# Editing a nanobody against a Thalassotalea cell division inhibitor

The target was a cell division inhibitor from Thalassotalea.

Target sequence: MNNLTTVSTTAKRPIHWLNVKSIQEVSQASLQYVDICKRHALDKKWVLLVNPEGEAIAALNDLPHLDKSKILKVNTTKTPVSFDNIKSALCKGNCSAVVLCNPCLKQQEIAELQKYARLGKTECVVLTNNKTIH

Starting nanobody, numbered sequentially rather than by an antibody scheme: QVQLQESGGGLVQAGGSLRLSCVASGRTSSNRIRVWFRQAPGKERKFVAAIQGPNVRYAESVKGRFTISRDNAKNTVHLQMNSLKPEDTAVYYCHSNDPLSDDDYWGKGTQVTVSS

Computed backbone of the complex, before any changes:
Amino acid sequence: MNNLTTVSTTAKRPIHWLNVKSIQEVSQASLQYVDICKRHALDKKWVLLVNPEGEAIAALNDLPHLDKSKILKVNTTKTPVSFDNIKSALCKGNCSAVVLCNPCLKQQEIAELQKYARLGKTECVVLTNNKTIH
Amino acid sequence: QVQLQESGGGLVQAGGSLRLSCVASGRTSSNRIRVWFRQAPGKERKFVAAIQGPNVRYAESVKGRFTISRDNAKNTVHLQMNSLKPEDTAVYYCHSNDPLSDDDYWGKGTQVTVSS
């Protein structure tokens, strides 16, 4: 049994279970990964990155104080990540955060992610190269 | 389908070592997480170690004593267990899961007994 984490220091504030960020450059994505990992640094659960850009991930190697062992990466090569796959990841309870990199989802599907993120107590972050999500 | 088979369990004196292996058959992917859990009688199943690609993670109670590794050619994950203690006594299960689905696969388990 791992006894490191019995208290979450971030759980007391209203939480935006869904965070959608417009990312134009690789450096902006890297900053988001850093921010997400810091927000979840005391959580024992995984941080899942779905289809992350390789250059953005490489920047994490420059952070010697970041525990990269809790980061999981998934790369899909032939089919876009489905809404059902994302629901499973959010509701499964294995992750404290799921980061979706340029997901191929309709706006209504993206809006629905907040419900599943809240149910699974898993922060969902959508990084998109669209300047504004309408 | 993925099928998992553990081996390497047994009886060992405290301070001793064992090496567990988990062979997977069926589809493999670098996205899949290979995990060792353990369960003492009457207790809930507890996380021991995990590997996904080059990344490894350990339960605090086993850090420095256990090492998880992977042989991709044989589709096998190993758990090297050193400096064993009586509280390490449990059935050790290997587990394979895809983070984006509900398809979890479990082995049947292998008994590890550490005598004082």

All structures and binding changes described here were predicted by computation, not observed in experiments.

1. The edit R57V, in the binder's CDR2, sent predicted binding sharply downward. The arginine had lain against target K44 and W46 and hydrogen-bonded to the K44 backbone. Valine is too short for that reach and has no side-chain donor, which may explain the loss, although the variant could not be placed reliably on the target. The starting design remained the running best.

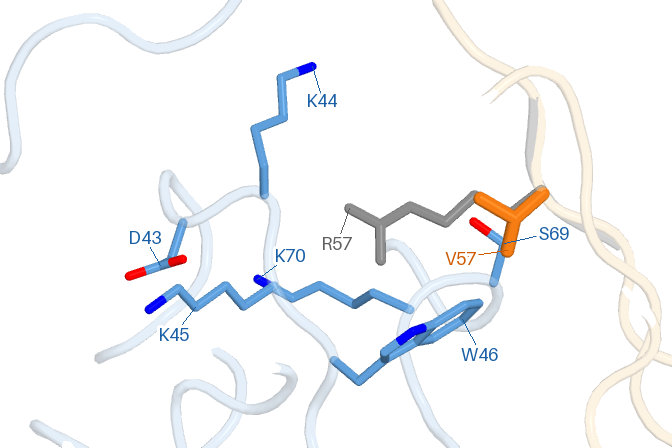
R57V overlaid on the earlier design's pose near target K44, W46, S69 and K70, with the old side chain gray, the new one orange and target residues blue. These views use one predicted model apiece and draw its polar contacts as dashes; the text goes by what most predictions agree on, which may be fewer bonds.

2. For D98S, in CDR3, the binding outlook was likely negative. Serine kept the backbone hydrogen bond that aspartate had made to target K92, but the neighboring binder residue N97 lost its own bond to that lysine. The cost may therefore have been indirect, and the edit was dropped.

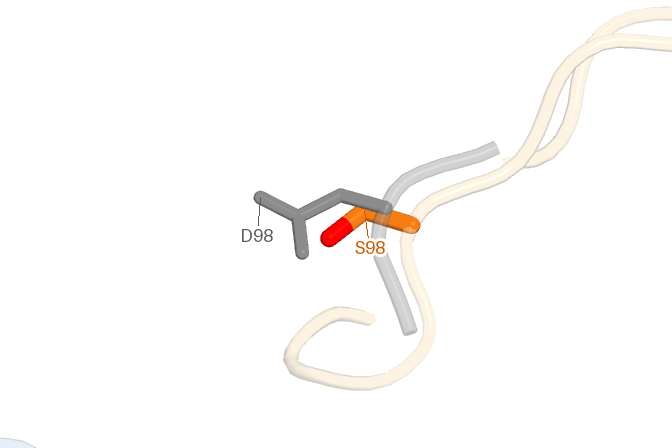
D98S, with no target residue near enough to be drawn.

3. As for V56L, in CDR2, the binder was predicted to bind about as well as before. Both valine and leucine only grazed target S69, so the extra carbon apparently found nothing to rest against. V56 was retained.

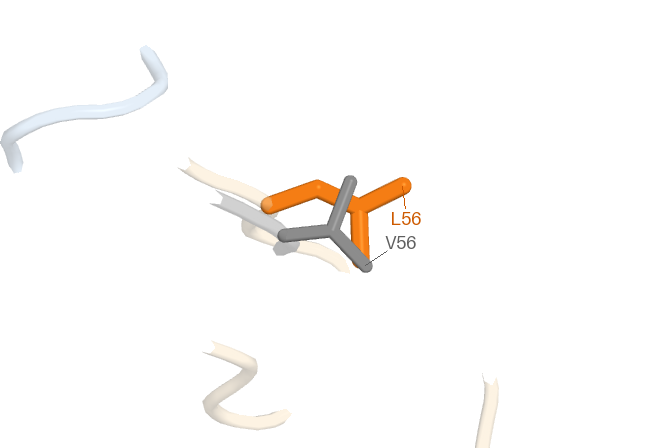
V56L, with no target residue within drawing range.

4. The predicted outcome of D98Y was improved engagement of the target. Tyrosine preserved the backbone hydrogen bond to target K92 and added contact with target V74, while binder R57 settled against target S69. Since serine had also removed the negative charge and fared worse, the benefit more plausibly came from the large ring, which could cover nonpolar surface. This design became the running best.

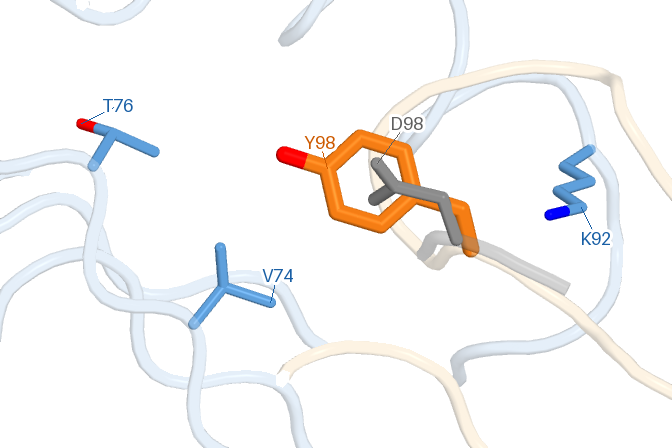
D98Y with target V74, T76 and K92.

5. The complex bearing N97F and D102P, both in CDR3, was likely tighter than that of the running best. Position 97 exchanged a hydrogen bond to target K92 for contacts with target W46, L72 and N94, a partly hydrophobic surface suited to an aromatic ring. Position 102 stayed at the fringe of target S88 and K92. Elsewhere, binder F47 met target W46, and binder R57 and D104 gained hydrogen bonds to the target's I71 backbone and N94, respectively. Binder N31 let go of target V74 and N75, and binder Q52 left target L72. The contacts pointed toward F97, but this design could not separate the two edits. Both were carried forward.

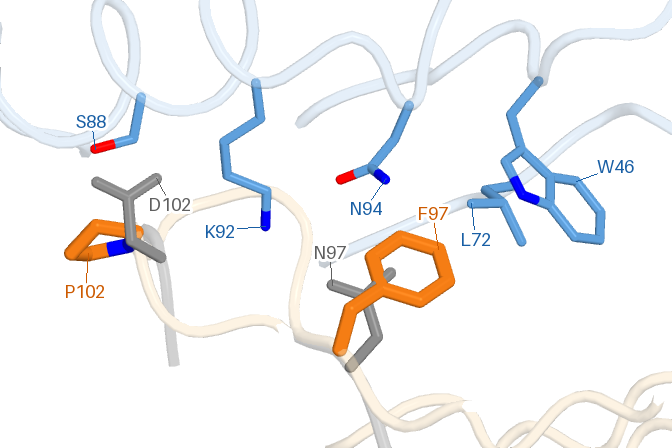
N97F and D102P with target W46, L72, S88, K92 and N94.

6. Carrying V35L, in CDR1, the binder formed a weaker predicted interaction than the running best. Leucine, like valine, only brushed target W46. Three other contacts disappeared: binder F47 with target W46, binder R57 with the target I71 backbone, and binder L100 with target V81. The larger side chain may have displaced its neighbors, and it was not kept.

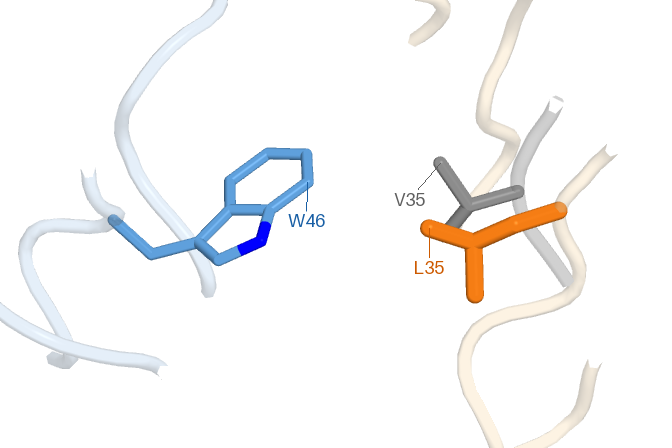
V35L beside target W46.

7. The edit S101A, in CDR3, moved predicted binding in neither direction. This position hydrogen-bonded to target K92 through its backbone, which alanine did equally well, so the serine hydroxyl appeared dispensable. The running best kept S101.

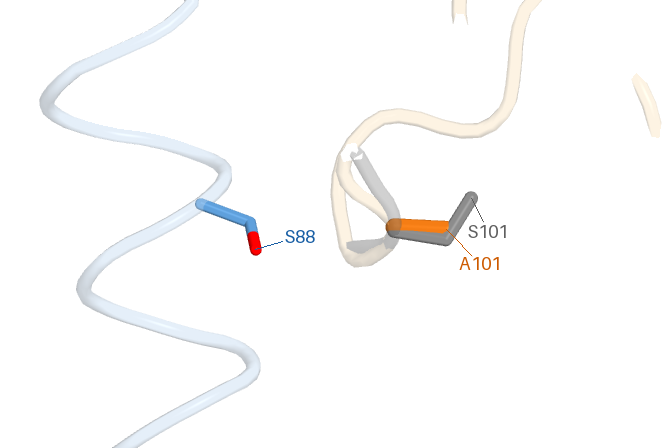
S101A beside target S88.

8. For Y58W, in CDR2, the binding outlook was likely neutral. Either ring made only glancing contact with target S69, suggesting that added bulk at this edge had little surface to cover. The edit was set aside.

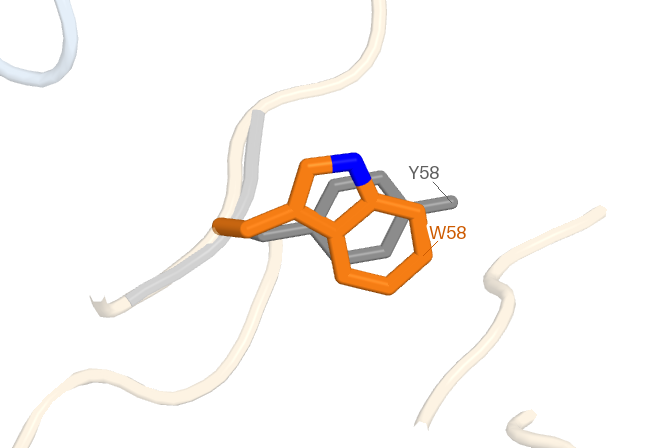
Y58W, with no target residue close enough to appear.

9. With Q52Y, in CDR2, the binder ended up binding better in the prediction. Glutamine had hydrogen-bonded to the backbone of target K73, whereas tyrosine rested on target L72. Binder I33 gained contact with target W46, and binder R57 met target K70 and shifted its hydrogen bond from the target's I71 backbone to that of K44. Binder F47 left target W46, and binder F97 left target L72. Covering the leucine with a ring seemed worth more than the polar bond, though the surrounding rearrangement may have contributed. This design became the running best.

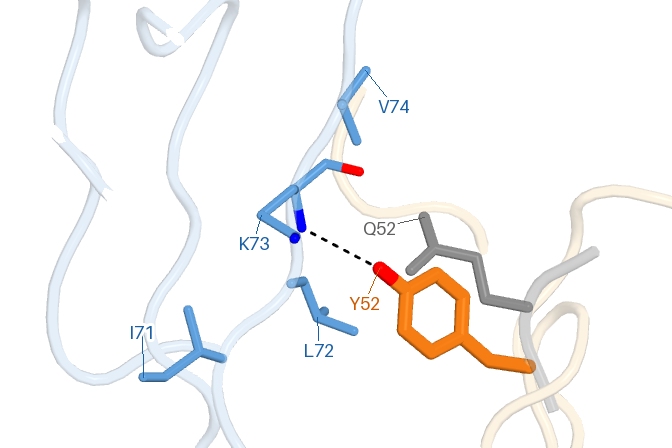
Q52Y with target I71, L72, K73 and V74.

10. The outcome of F97V was a large predicted loss of engagement. Phenylalanine had lain against target W46 and N94, but valine scarcely reached target K92 and N94. Binder I33 also lost target W46, and binder D104 lost its close fit against target K92 and its hydrogen bond to target N94. New contacts from binder Y52 to target K73 and binder L100 to target V50 did not compensate. The ring at 97 thus appeared to support its neighbors as well as cover the tryptophan, and it was retained.

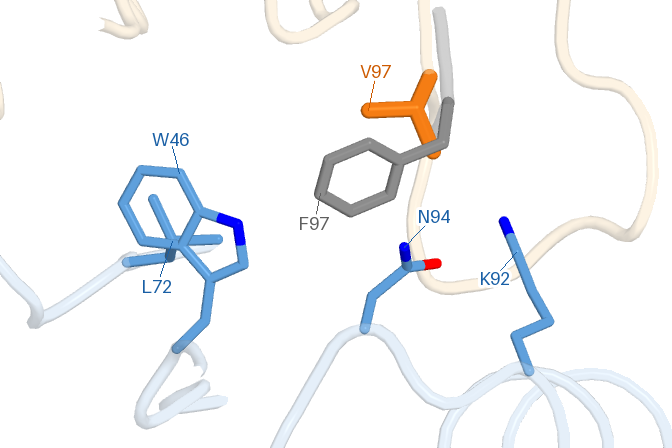
F97V with target W46, L72, K92 and N94.

11. The complex bearing Y52R and F97L was likely much looser than that of the running best. Arginine gave up target L72 for a hydrogen bond to the target K73 backbone, much as glutamine had made. Leucine still touched target N94 but missed target W46. Binder P99 lost its backbone hydrogen bond with target A89, while binder L100 gained target V50. Removing either ring could have been costly, and their shares could not be separated. Neither edit was kept.

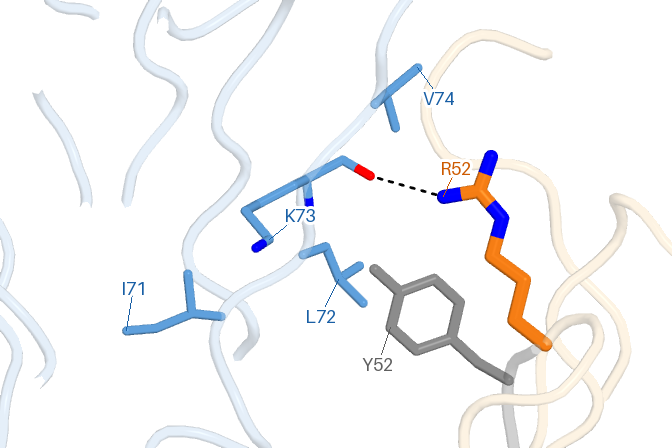
Y52R with target I71, L72, K73 and V74.

12. Carrying Y52F and the CDR3 edit P99Q, the binder formed a far weaker predicted interaction than the running best. F52 kept target L72 and added W46. Q99 kept target L48 and added L72 and V74, but lacked proline's backbone hydrogen bond with target A89. A polar amide among hydrophobic residues, a more flexible loop or the missing tyrosine hydroxyl might each have been responsible. Both edits were discarded.

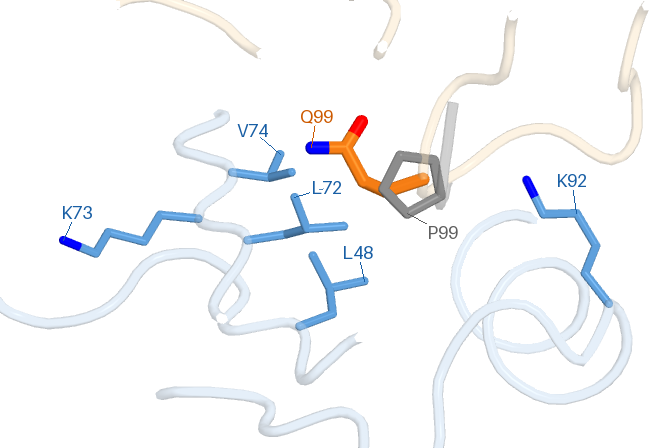
P99Q with target L48, L72, K73, V74 and K92.

13. The edit L100I, in CDR3, left predicted binding about level. Isoleucine kept leucine's contacts with target V74 and N85, including the backbone hydrogen bond to N85, but missed target V81. Binder F97 regained target L72, while binder P99 lost its bond with target A89. The site appeared to accept either branched hydrophobic shape, and L100 stayed.

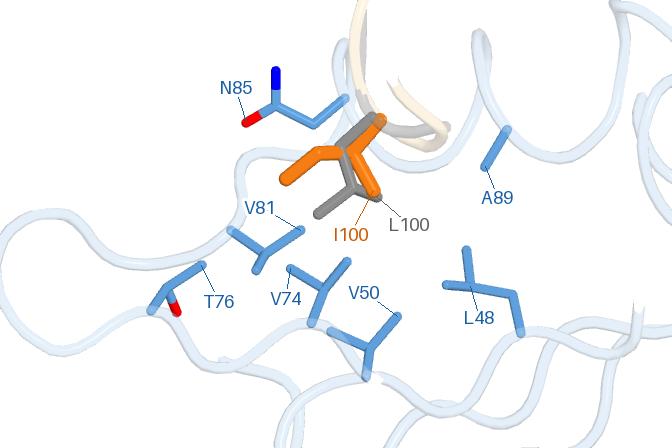
L100I with target L48, V50, V74, V81, N85 and A89.

14. For I33L in CDR1 together with D104N in CDR3, the predicted binding outlook was strongly negative. L33 touched target W46 and L72 just as isoleucine had. Neutral N104, however, only skimmed target K92 and N94, giving up aspartate's salt bridge to the first and hydrogen bond to the second. Binder P99 also lost its bond with target A89. The missing charge was the likelier cause, though neither edit was tested alone. Both were dropped.

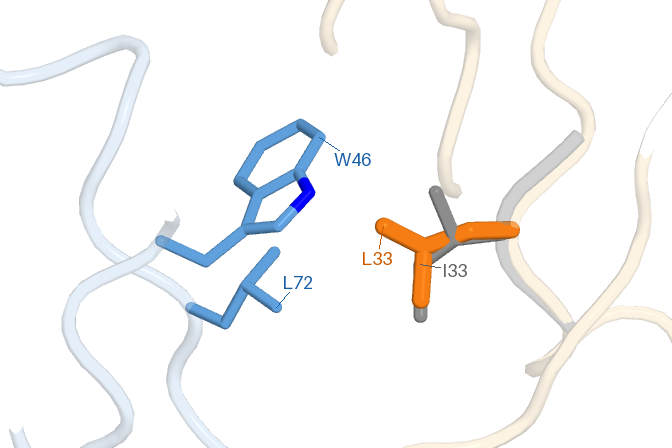
I33L with target W46 and L72.

15. As for P99L, the binder was predicted to bind far worse. Leucine kept proline's contact with target L48 and backbone bond with target A89, and it also reached target L72, N94 and C95. Yet binder D104 lost its close fit against target K92 and its hydrogen bond to target N94. Both replacements tried at 99 touched more of the target and appeared in much poorer designs, suggesting that proline's compact, rigid ring held CDR3 in a favorable shape. P99 was retained.

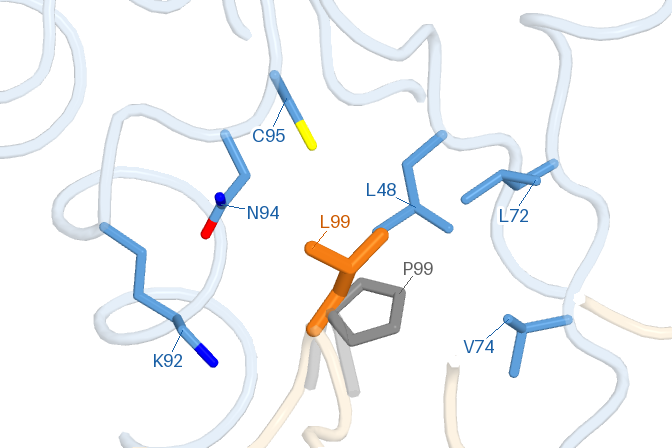
P99L with target L48, L72, V74, K92, N94 and C95.

The best design overall was design 9, which carried Q52Y, N97F, D98Y and D102P. It was predicted to bind far better than the starting nanobody, with a confidently modelled interface.

Final sequence: QVQLQESGGGLVQAGGSLRLSCVASGRTSSNRIRVWFRQAPGKERKFVAAIYGPNVRYAESVKGRFTISRDNAKNTVHLQMNSLKPEDTAVYYCHSFYPLSPDDYWGKGTQVTVSS

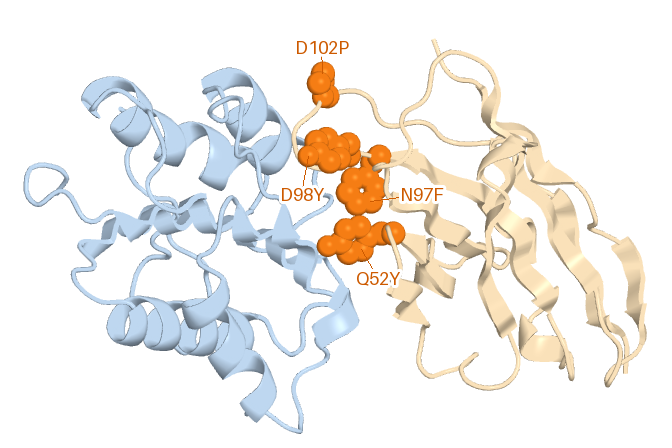
The final complex, with the target pale blue, the binder pale orange and the side chains that differ from the start shown as orange spheres.

The predictions favored a binder that covered the hydrophobic strand residues of this target while holding the nearby helix through polar contacts. On the strands, target W46 and L72 were best served by aromatic rings at binder positions 97 and 52, flanked by I33 and A50. Target L48 suited proline at binder 99, and target V74 accepted leucine or isoleucine at binder 100. On the helix, binder residues 98 to 101 made backbone hydrogen bonds to target N85, A89 and K92. Tyrosine was preferred at 98, although its contact with target V74 did not persist in the final model.

Two charged binder residues completed the interface: the long R57, reaching the target K44 backbone, and the acidic D104, paired with target K92 and N94. The predictions argued against shortening R57, shrinking F97, replacing P99 or enlarging V35, and, less directly, against neutralizing D104 or placing arginine at 52. The conservative edits tried at binder 56, 58 and 101 offered no predicted gain.